Researcher: The target is the signal transduction response regulator, receiver region domain protein, from Syntrophoarchaeum.

Target sequence: MSDILIVDDNEDIRELFTLILEDEDYSVVGVKSGEDAINLLERGEKFKLILMDVTLGTGMTGIETSRKIKSNPAWRDIPIIAITGLMCKNIENAVTSNECDAILNKPVDDDTLIEVVRRYT

Starting minibinder: DHFSFGYLMRLVSRLEEIRPDKEADRRIRKLAIKVGAQFYAASPSETAKRRLLPNMLQMLVRFVQRRIAKTEAAIAAANQ

Here is the predicted structure of the unmutated complex.
Amino acid sequence: MSDILIVDDNEDIRELFTLILEDEDYSVVGVKSGEDAINLLERGEKFKLILMDVTLGTGMTGIETSRKIKSNPAWRDIPIIAITGLMCKNIENAVTSNECDAILNKPVDDDTLIEVVRRYT
Amino acid sequence: DHFSFGYLMRLVSRLEEIRPDKEADRRIRKLAIKVGAQFYAASPSETAKRRLLPNMLQMLVRFVQRRIAKTEAAIAAANQ
């Protein structure tokens, strides 16, 4: 069991967040797509928290992925923290639609990342 | 901007001198070089890339600084 699943198509962002969180003694798995995240969950992988980039590249968006996870009774209780870029001007709307549990704006300060992760794990 | 990358590489080198765990530090150096390469590859007219890359550098600088401080504190505690 890993503590945190990171879903972000930018490999440098995945590595940076992984390094930061591993320095705080979290175990981390990173994937590049919503499809890969769903595949891990379907295989029975368990996580305490998901960090979800809203603006994933091709394929399922981060919001679509979050919605699919929240619709499944086996996975719906896993906290999902949305990480978003320019669309972040409307932060409250994503939480009120029950598509994520919290929102972080890119670029994400390492102290802020650690604080939010601690709150949900 | 250029000074931030040079500073980052000096911090990475300092970290490598004081830590016994080379695998994490190797990953940190690889990432630092990759971010720097992206900065040099961006043209002066690519304003969005230039703004995003300094933020990545800043995050990495702060992370490396914190990791150095934690390492130095651990060394000081061990020598008491």
């Amino acid at each position: 069991m890993s503590d945190i699943l990171i879903v972000d198509d930018n490999e440098d962002i995945r590595e940076l967040f992984t390094l930061i969180l591993e320095d705080e003694d979290y175990s981390v798995v990173g994937v590049k797509s919503g499809e890969d995240a769903i595949n891990l969950l379907e295989r029975g992988e368990k996580f305490k928290l998901i960090l979800m980039d809203v603006t994933l590249g091709t394929g399922m968006t981060g919001i679509e992925t979050s919605r699919k996870i929240k619709s499944n009774p086996a996975w719906r209780d896993i906290p999902i923290i949305a990480i978003t870029g320019l669309m972040c001007k409307n932060i409250e709307n994503a939480v009120t639609s029950n598509e994520c549990d919290a929102i972080l704006n890119k670029p994400v300060d390492d102290d802020t990342l650690i604080e939010v992760v601690r709150r949900y794990t | 901007d250029h000074f931030s990358f040079g500073y980052l590489m000096r911090l990475v080198s300092r970290l490598e001198e004081i830590r016994p765990d080379k695998e994490a530090d190797r990953r940190i150096r690889k990432l630092a070089i990759k971010v720097g390469a992206q900065f040099y590859a961006a043209s002066p007219s690519e304003t969005a890339k230039r703004r995003l890359l300094p933020n990545m550098l800043q995050m990495l600088v702060r992370f490396v600084q914190r990791r150095i401080a934690k390492t130095e504190a651990a060394i000081a505690a061990a020598n008491q």

Modeller: All structures and binding changes here are computed predictions, not measurements.

Researcher: What is your verdict on N55V, M59S, L60V and R62K together: a help, a hindrance, or neither?

Modeller: A predicted hindrance, so the starting design remains the current lead. The binder's Met59 rests against target Leu16, Phe17 and Val108, whereas serine only grazes the surface. Shortening binder Leu60 also removes a contact with target Leu16. Lost hydrophobic packing is a plausible cause, though no single swap can be blamed.

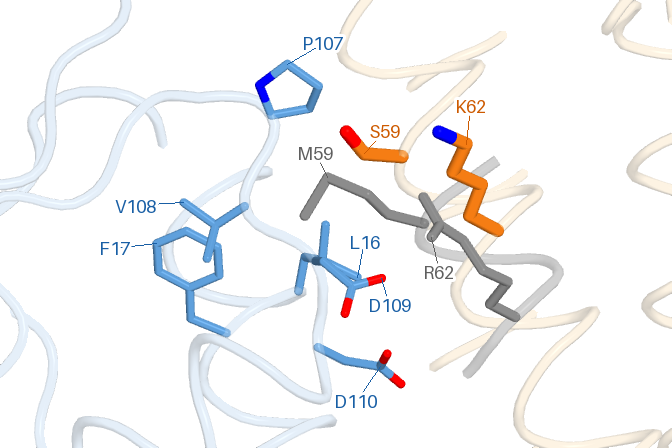
M59S and R62K near target Leu16, Phe17 and Asp110, with old side chains gray, new ones orange and target residues blue. Each close-up shows one of several predicted models, with close polar atoms joined by dashes; the text counts only contacts that most of the models share.

Researcher: Judge the variant with R27F, K34Y, M56V and K70E: does binding drop?

Modeller: Yes, predicted binding drops sharply. In the current lead, binder Arg27, Lys34 and Lys70 all form salt bridges, and Met56 lies against target Asp12 and Ile13. The variant cannot be placed reliably, so its contacts are unknown. Removing positive charges while adding a negative one probably suits this acidic surface poorly.

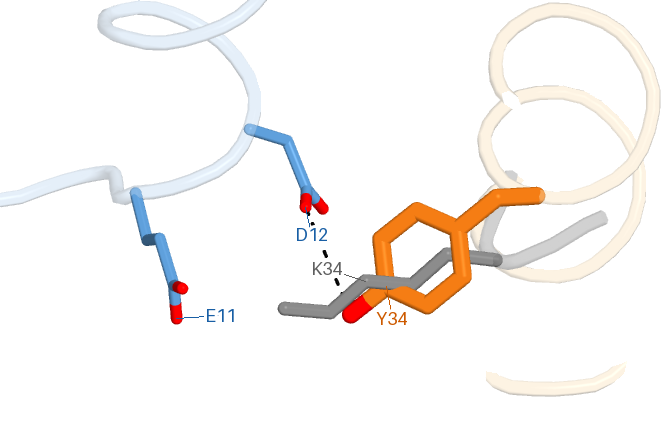
K34Y with target Glu11 and Asp12.

Researcher: What is the expected outcome of I28W with Q38K?

Modeller: Probably diminished binding. The tryptophan reaches target Leu16 as well as Leu19, and the lysine replaces a hydrogen bond to target Asp12 with salt bridges to Glu11 and Asp12. However, binder Phe63 loses contact with target Leu19. The bulky ring may disturb neighbouring packing, but the swaps are not separated.

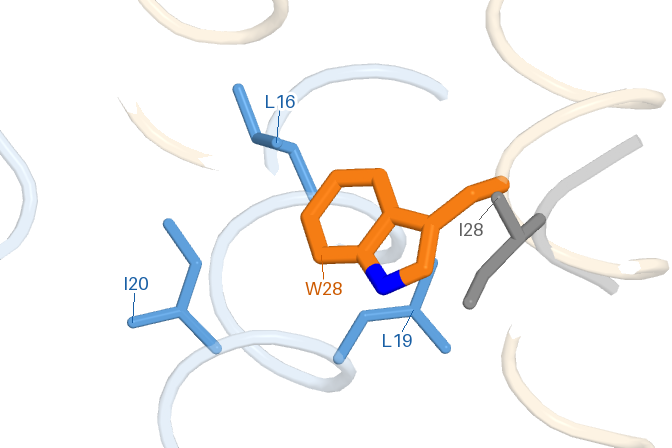
I28W with target Leu16, Leu19 and Ile20.

Researcher: Tighter or looser binding after R27I?

Modeller: Looser, by prediction. Isoleucine keeps the contact with target Leu19 but cannot form arginine's salt bridges to Glu15 and Glu22. That loss may explain the result in this particular design.

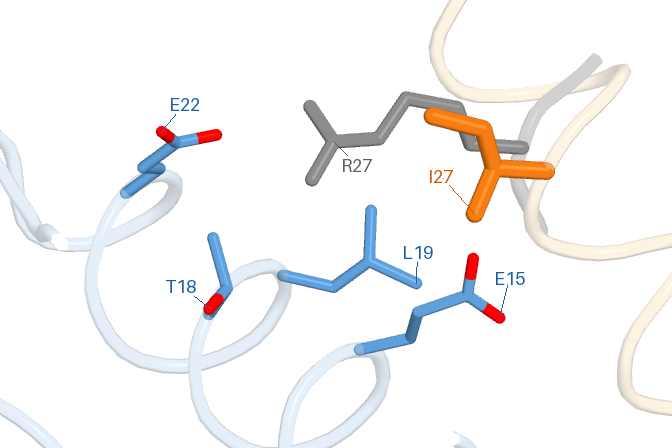
R27I with target Glu15, Leu19 and Glu22.

Researcher: Is R67A a help, a hindrance, or neither?

Modeller: A predicted help, and this becomes the current lead. Binder Arg67, on helix 3, gives up its salt bridge to target Asp23, and alanine makes no lasting contact. Binder Arg19 pairs with that aspartate instead, so the swap may make room for a better placed partner.

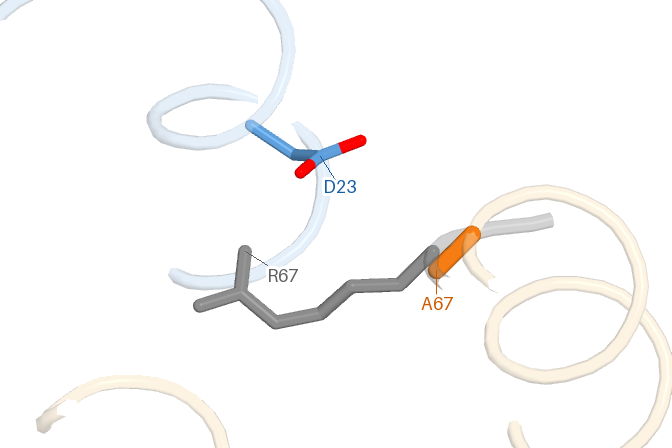
R67A with target Asp23.

Researcher: Judge the F63K variant: does binding drop?

Modeller: Yes, modelled binding drops. Like phenylalanine, lysine lies against target Leu19, Ile20 and Asp23. It adds a salt bridge to that aspartate, but binder Arg19 loses its own. Placing a charge beside two hydrophobic side chains probably costs more than the new pairing returns.

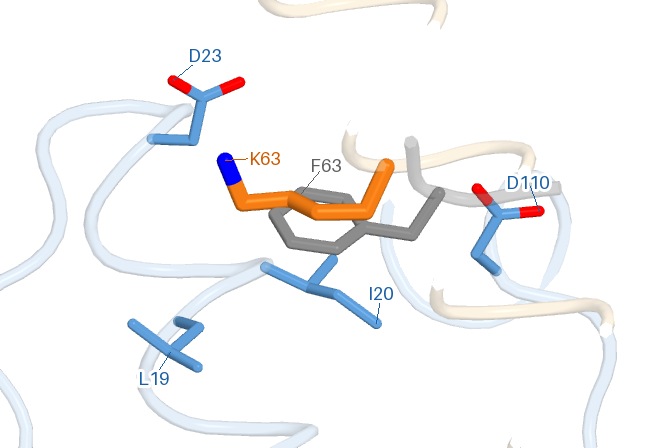
F63K with target Leu19, Ile20 and Asp23.

Researcher: What outcome is expected from V35K?

Modeller: Probably unchanged binding, so valine stays. Lysine keeps this helix 2 position's contact with target Asp12 and adds a salt bridge. Meanwhile, binder Gln38 loses its hydrogen bond to that residue, and binder Leu31 and Leu60 lose contact with target Glu15 and Leu16, respectively. The gain and losses may cancel.

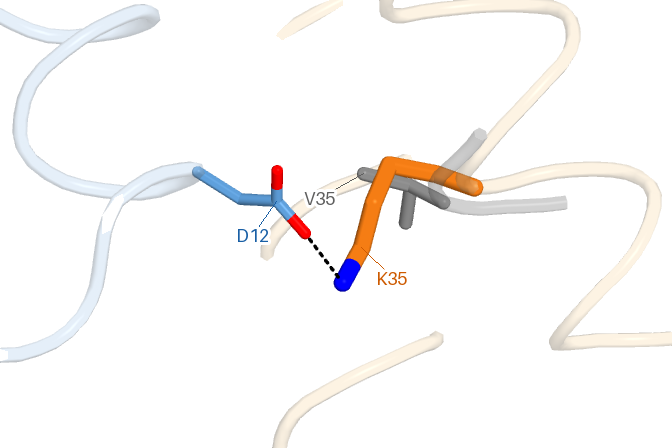
V35K with target Asp12.

Researcher: Tighter or looser after N55H?

Modeller: Neither, really, in the prediction. Histidine sits against Pro107 in a target loop, just as asparagine does. Binder Leu52 gains a contact with target Ile13 without evident benefit, and the swap is not kept.

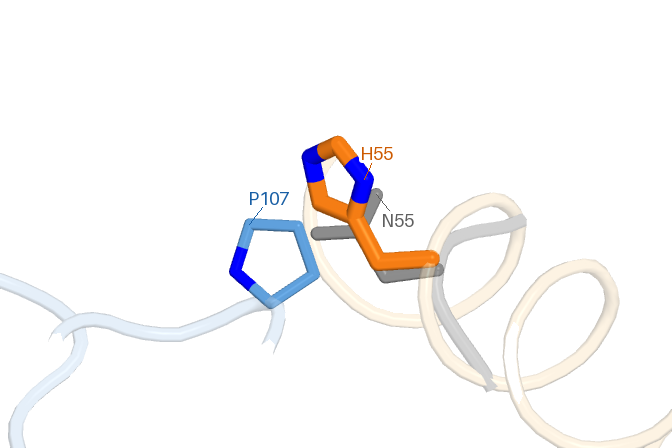
N55H with target Pro107.

Researcher: Your verdict on S4D with P54L: help, hindrance, or neither?

Modeller: A computed help, and both join the current lead. Neither binder position, 4 in a loop or 54 in helix 3, holds a target contact before or after. Elsewhere, binder Leu52 now meets target Ile13, and binder Met56 reaches target Leu16. Replacing proline could steady the helix, but that is an inference, and either swap could be responsible.

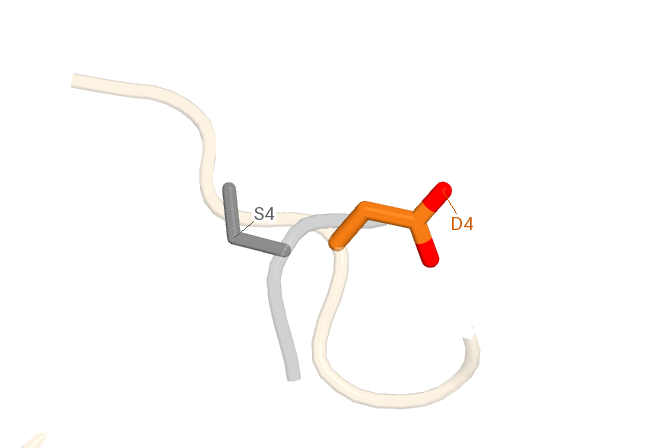
S4D, with no target residue near enough to show.

Researcher: Judge Y7R, L52Q, M59N and F63L together: does binding drop?

Modeller: No, predicted binding climbs, and all four enter the current lead. Binder Asn59 gives up methionine's contact with target Phe17, but still touches Leu16 and hydrogen bonds to the backbone of target Val108 and Asp110. Binder Asn55 gains a hydrogen bond to target Asp109, while binder Leu63 preserves phenylalanine's contacts.

The binder's Arg7 makes no stable contact, its Gln52 only brushes target Ile13, and its Arg19 and Arg66 each lose a salt bridge. The new hydrogen bonds may contribute, but the credit belongs to the group.

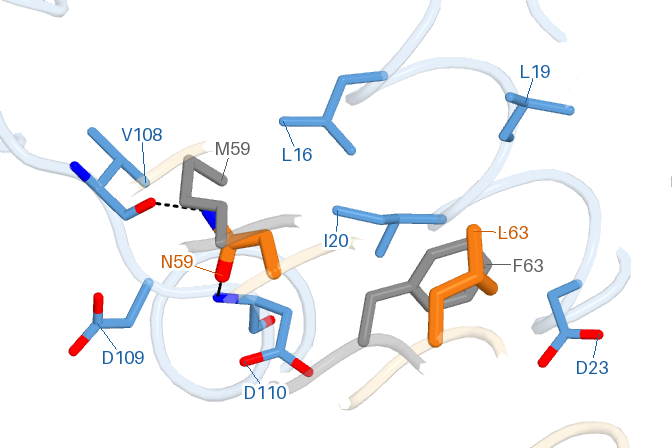
M59N and F63L with target Leu16, Leu19, Ile20, Val108 and Asp110.

Researcher: What is the expected outcome of F39Y, A48E, R51E and A67K?

Modeller: Probably unchanged binding, so none is kept. The first three positions do not engage the target in either form. Binder Lys67 forms a salt bridge with target Asp23, which alanine hardly reaches. Binder Lys70 already pairs with that aspartate, so another partner may add little.

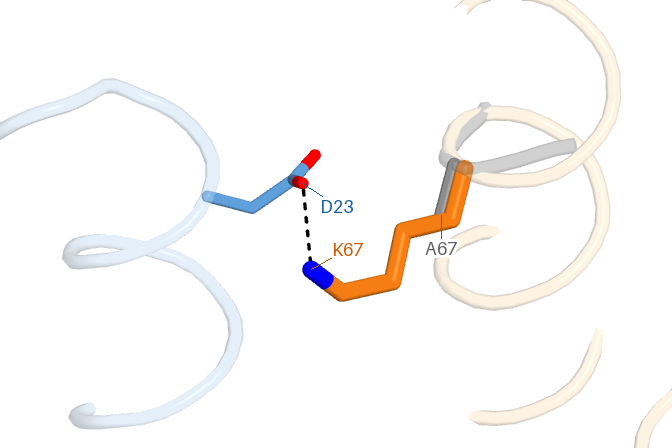
A67K with target Asp23.

Researcher: Tighter or looser after R27N, L31N, K34H and R62H?

Modeller: Neither, as modelled, and the current lead stands. The salt bridges from binder positions 27, 34 and 62 disappear. In exchange, binder Asn31 hydrogen bonds to the backbone of target Asp12, binder His62 hydrogen bonds to target Asp110, and binder Arg66 pairs with target Glu24. These new polar contacts may compensate.

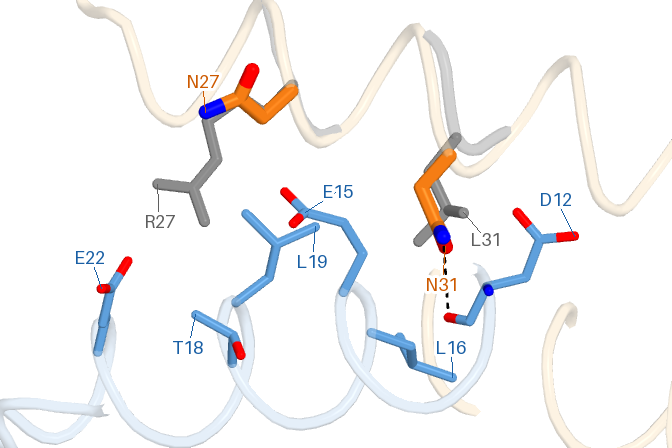
L31N and R27N with target Asp12, Glu15, Leu19 and Glu22.

Researcher: Are A41G, A48P, Q58N and N59M a help, a hindrance, or neither?

Modeller: Neither, by prediction, so they are set aside. Only binder position 59 engages the target, where methionine trades the backbone hydrogen bonds for packing against Leu16, Ile20 and Asp110. Binder Asn55 shifts its hydrogen bond from target Asp109 to the backbone of Val108, perhaps covering part of the loss.

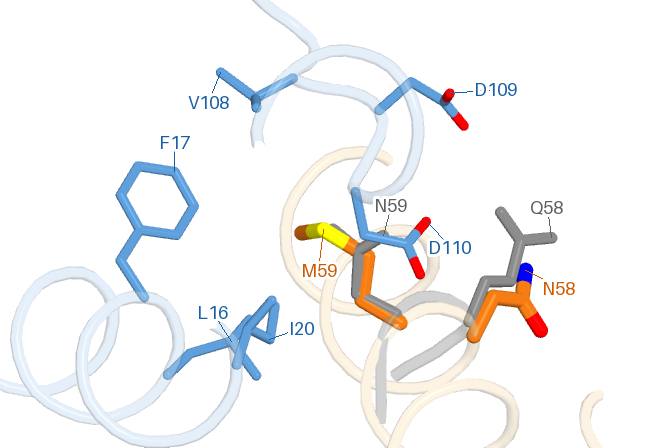
N59M and Q58N with target Leu16, Ile20, Val108 and Asp110.

Researcher: Judge M9E with N59M: does binding drop?

Modeller: No, computed binding holds steady, and the current lead stays. Binder position 9 has no stable contact either way. Methionine again replaces hydrogen bonds with packing, here including target Phe17. Both trials that restore it suggest that methionine and asparagine serve about equally, so M59N alone may not explain the earlier gain.

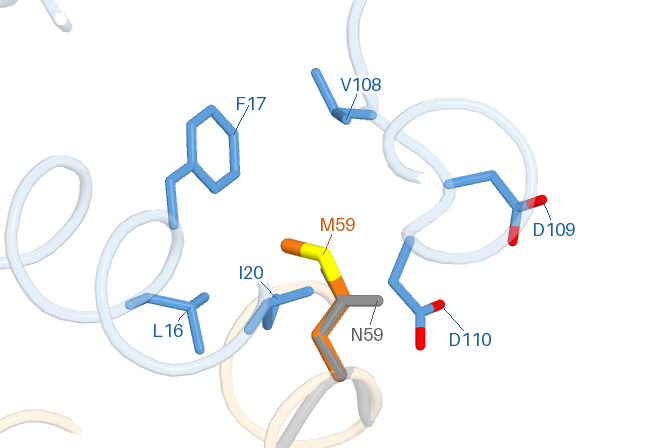
N59M with target Leu16, Phe17, Ile20 and Asp110.

Researcher: What is the expected outcome of R27H?

Modeller: Probably unchanged binding, and arginine stays. Histidine hydrogen bonds to target Glu15, giving up the salt bridges to Glu15 and Glu22 and the contact with Leu19. The current lead apparently manages without them.

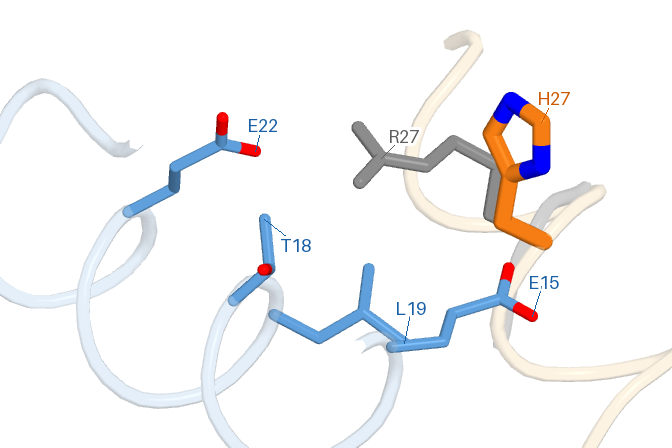
R27H with target Glu15, Leu19 and Glu22.

Researcher: Tighter or looser after L31H with K70Y?

Modeller: Looser, in the prediction. Binder His31 keeps leucine's contacts, reaches target Leu19 and hydrogen bonds to the backbone of target Asp12. Binder Tyr70 loses lysine's salt bridges to target Asp23 and Glu24, along with a backbone hydrogen bond. That loss is a likely cause, though this trial cannot rule out a cost from histidine.

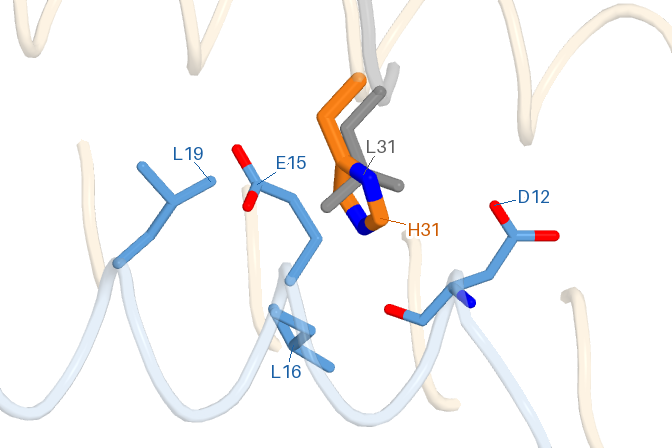
L31H with target Asp12, Glu15, Leu16 and Leu19.

Researcher: Your verdict on R27V: help, hindrance, or neither?

Modeller: Neither, as computed, so it is not kept. Valine rests against target Glu15 and Leu19 without arginine's salt bridges, and binder Leu63 loses contact with target Ile20. The similar R27I lowers predicted binding in the starting design, so this position's importance seems to depend on the rest of the binder. The contacts do not show why.

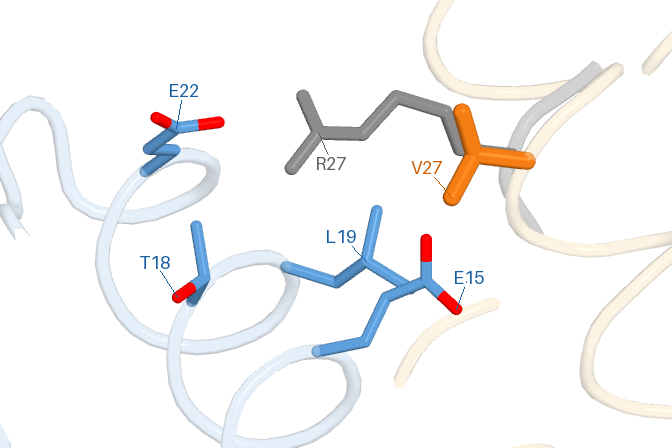
R27V with target Glu15, Leu19 and Glu22.

Researcher: Which design comes out best overall?

Modeller: The one carrying S4D, Y7R, L52Q, P54L, M59N, F63L and R67A. It is predicted to bind far better than the start, with a confidently modelled interface.

Its sequence: DHFDFGRLMRLVSRLEEIRPDKEADRRIRKLAIKVGAQFYAASPSETAKRRQLLNMLQNLVRLVQRAIAKTEAAIAAANQ

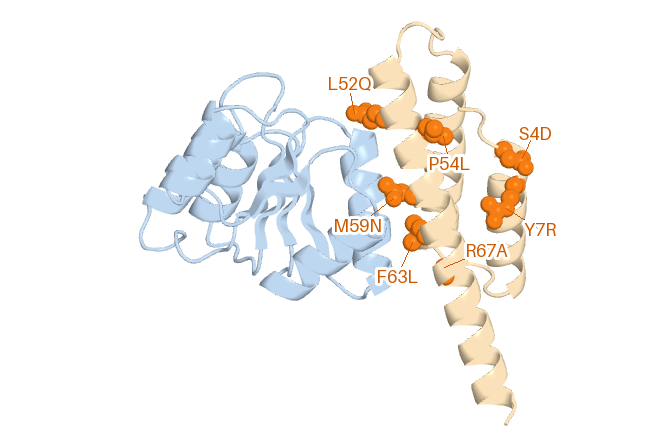
The whole final complex, with the target pale blue, the binder pale orange and side chains that differ from the start as orange spheres.

Researcher: What does this target want from a binder?

Modeller: The predictions favor a hydrophobic centre with polar and positive edges, presented by helices 2 and 3. Binder Ile28, Leu31, Met56, Leu60 and Leu63 cover target Ile13, Leu16, Leu19 and Ile20. Binder position 63 suits leucine or phenylalanine, while 59 accepts asparagine for backbone hydrogen bonds or methionine for packing.

Around the centre, binder Lys34 pairs with target Glu11 and Asp12, binder Arg62 and Arg66 with target Asp110, and binder Lys70 with target Asp23 and Glu24. Binder Gln38 and Asn55 add hydrogen bonds. Binder Arg27 also forms salt bridges, though the best design tolerates histidine or valine there.

In the binder, the predictions disfavor lysine at 63 and prefer alanine to arginine at 67. With less certainty, because the swaps come in groups, they discourage losing Lys70, shrinking 59 and 60 together, and combining Trp28 with Lys38. Extra salt bridges bring no reliable predicted gain, while positions without target contacts can still matter.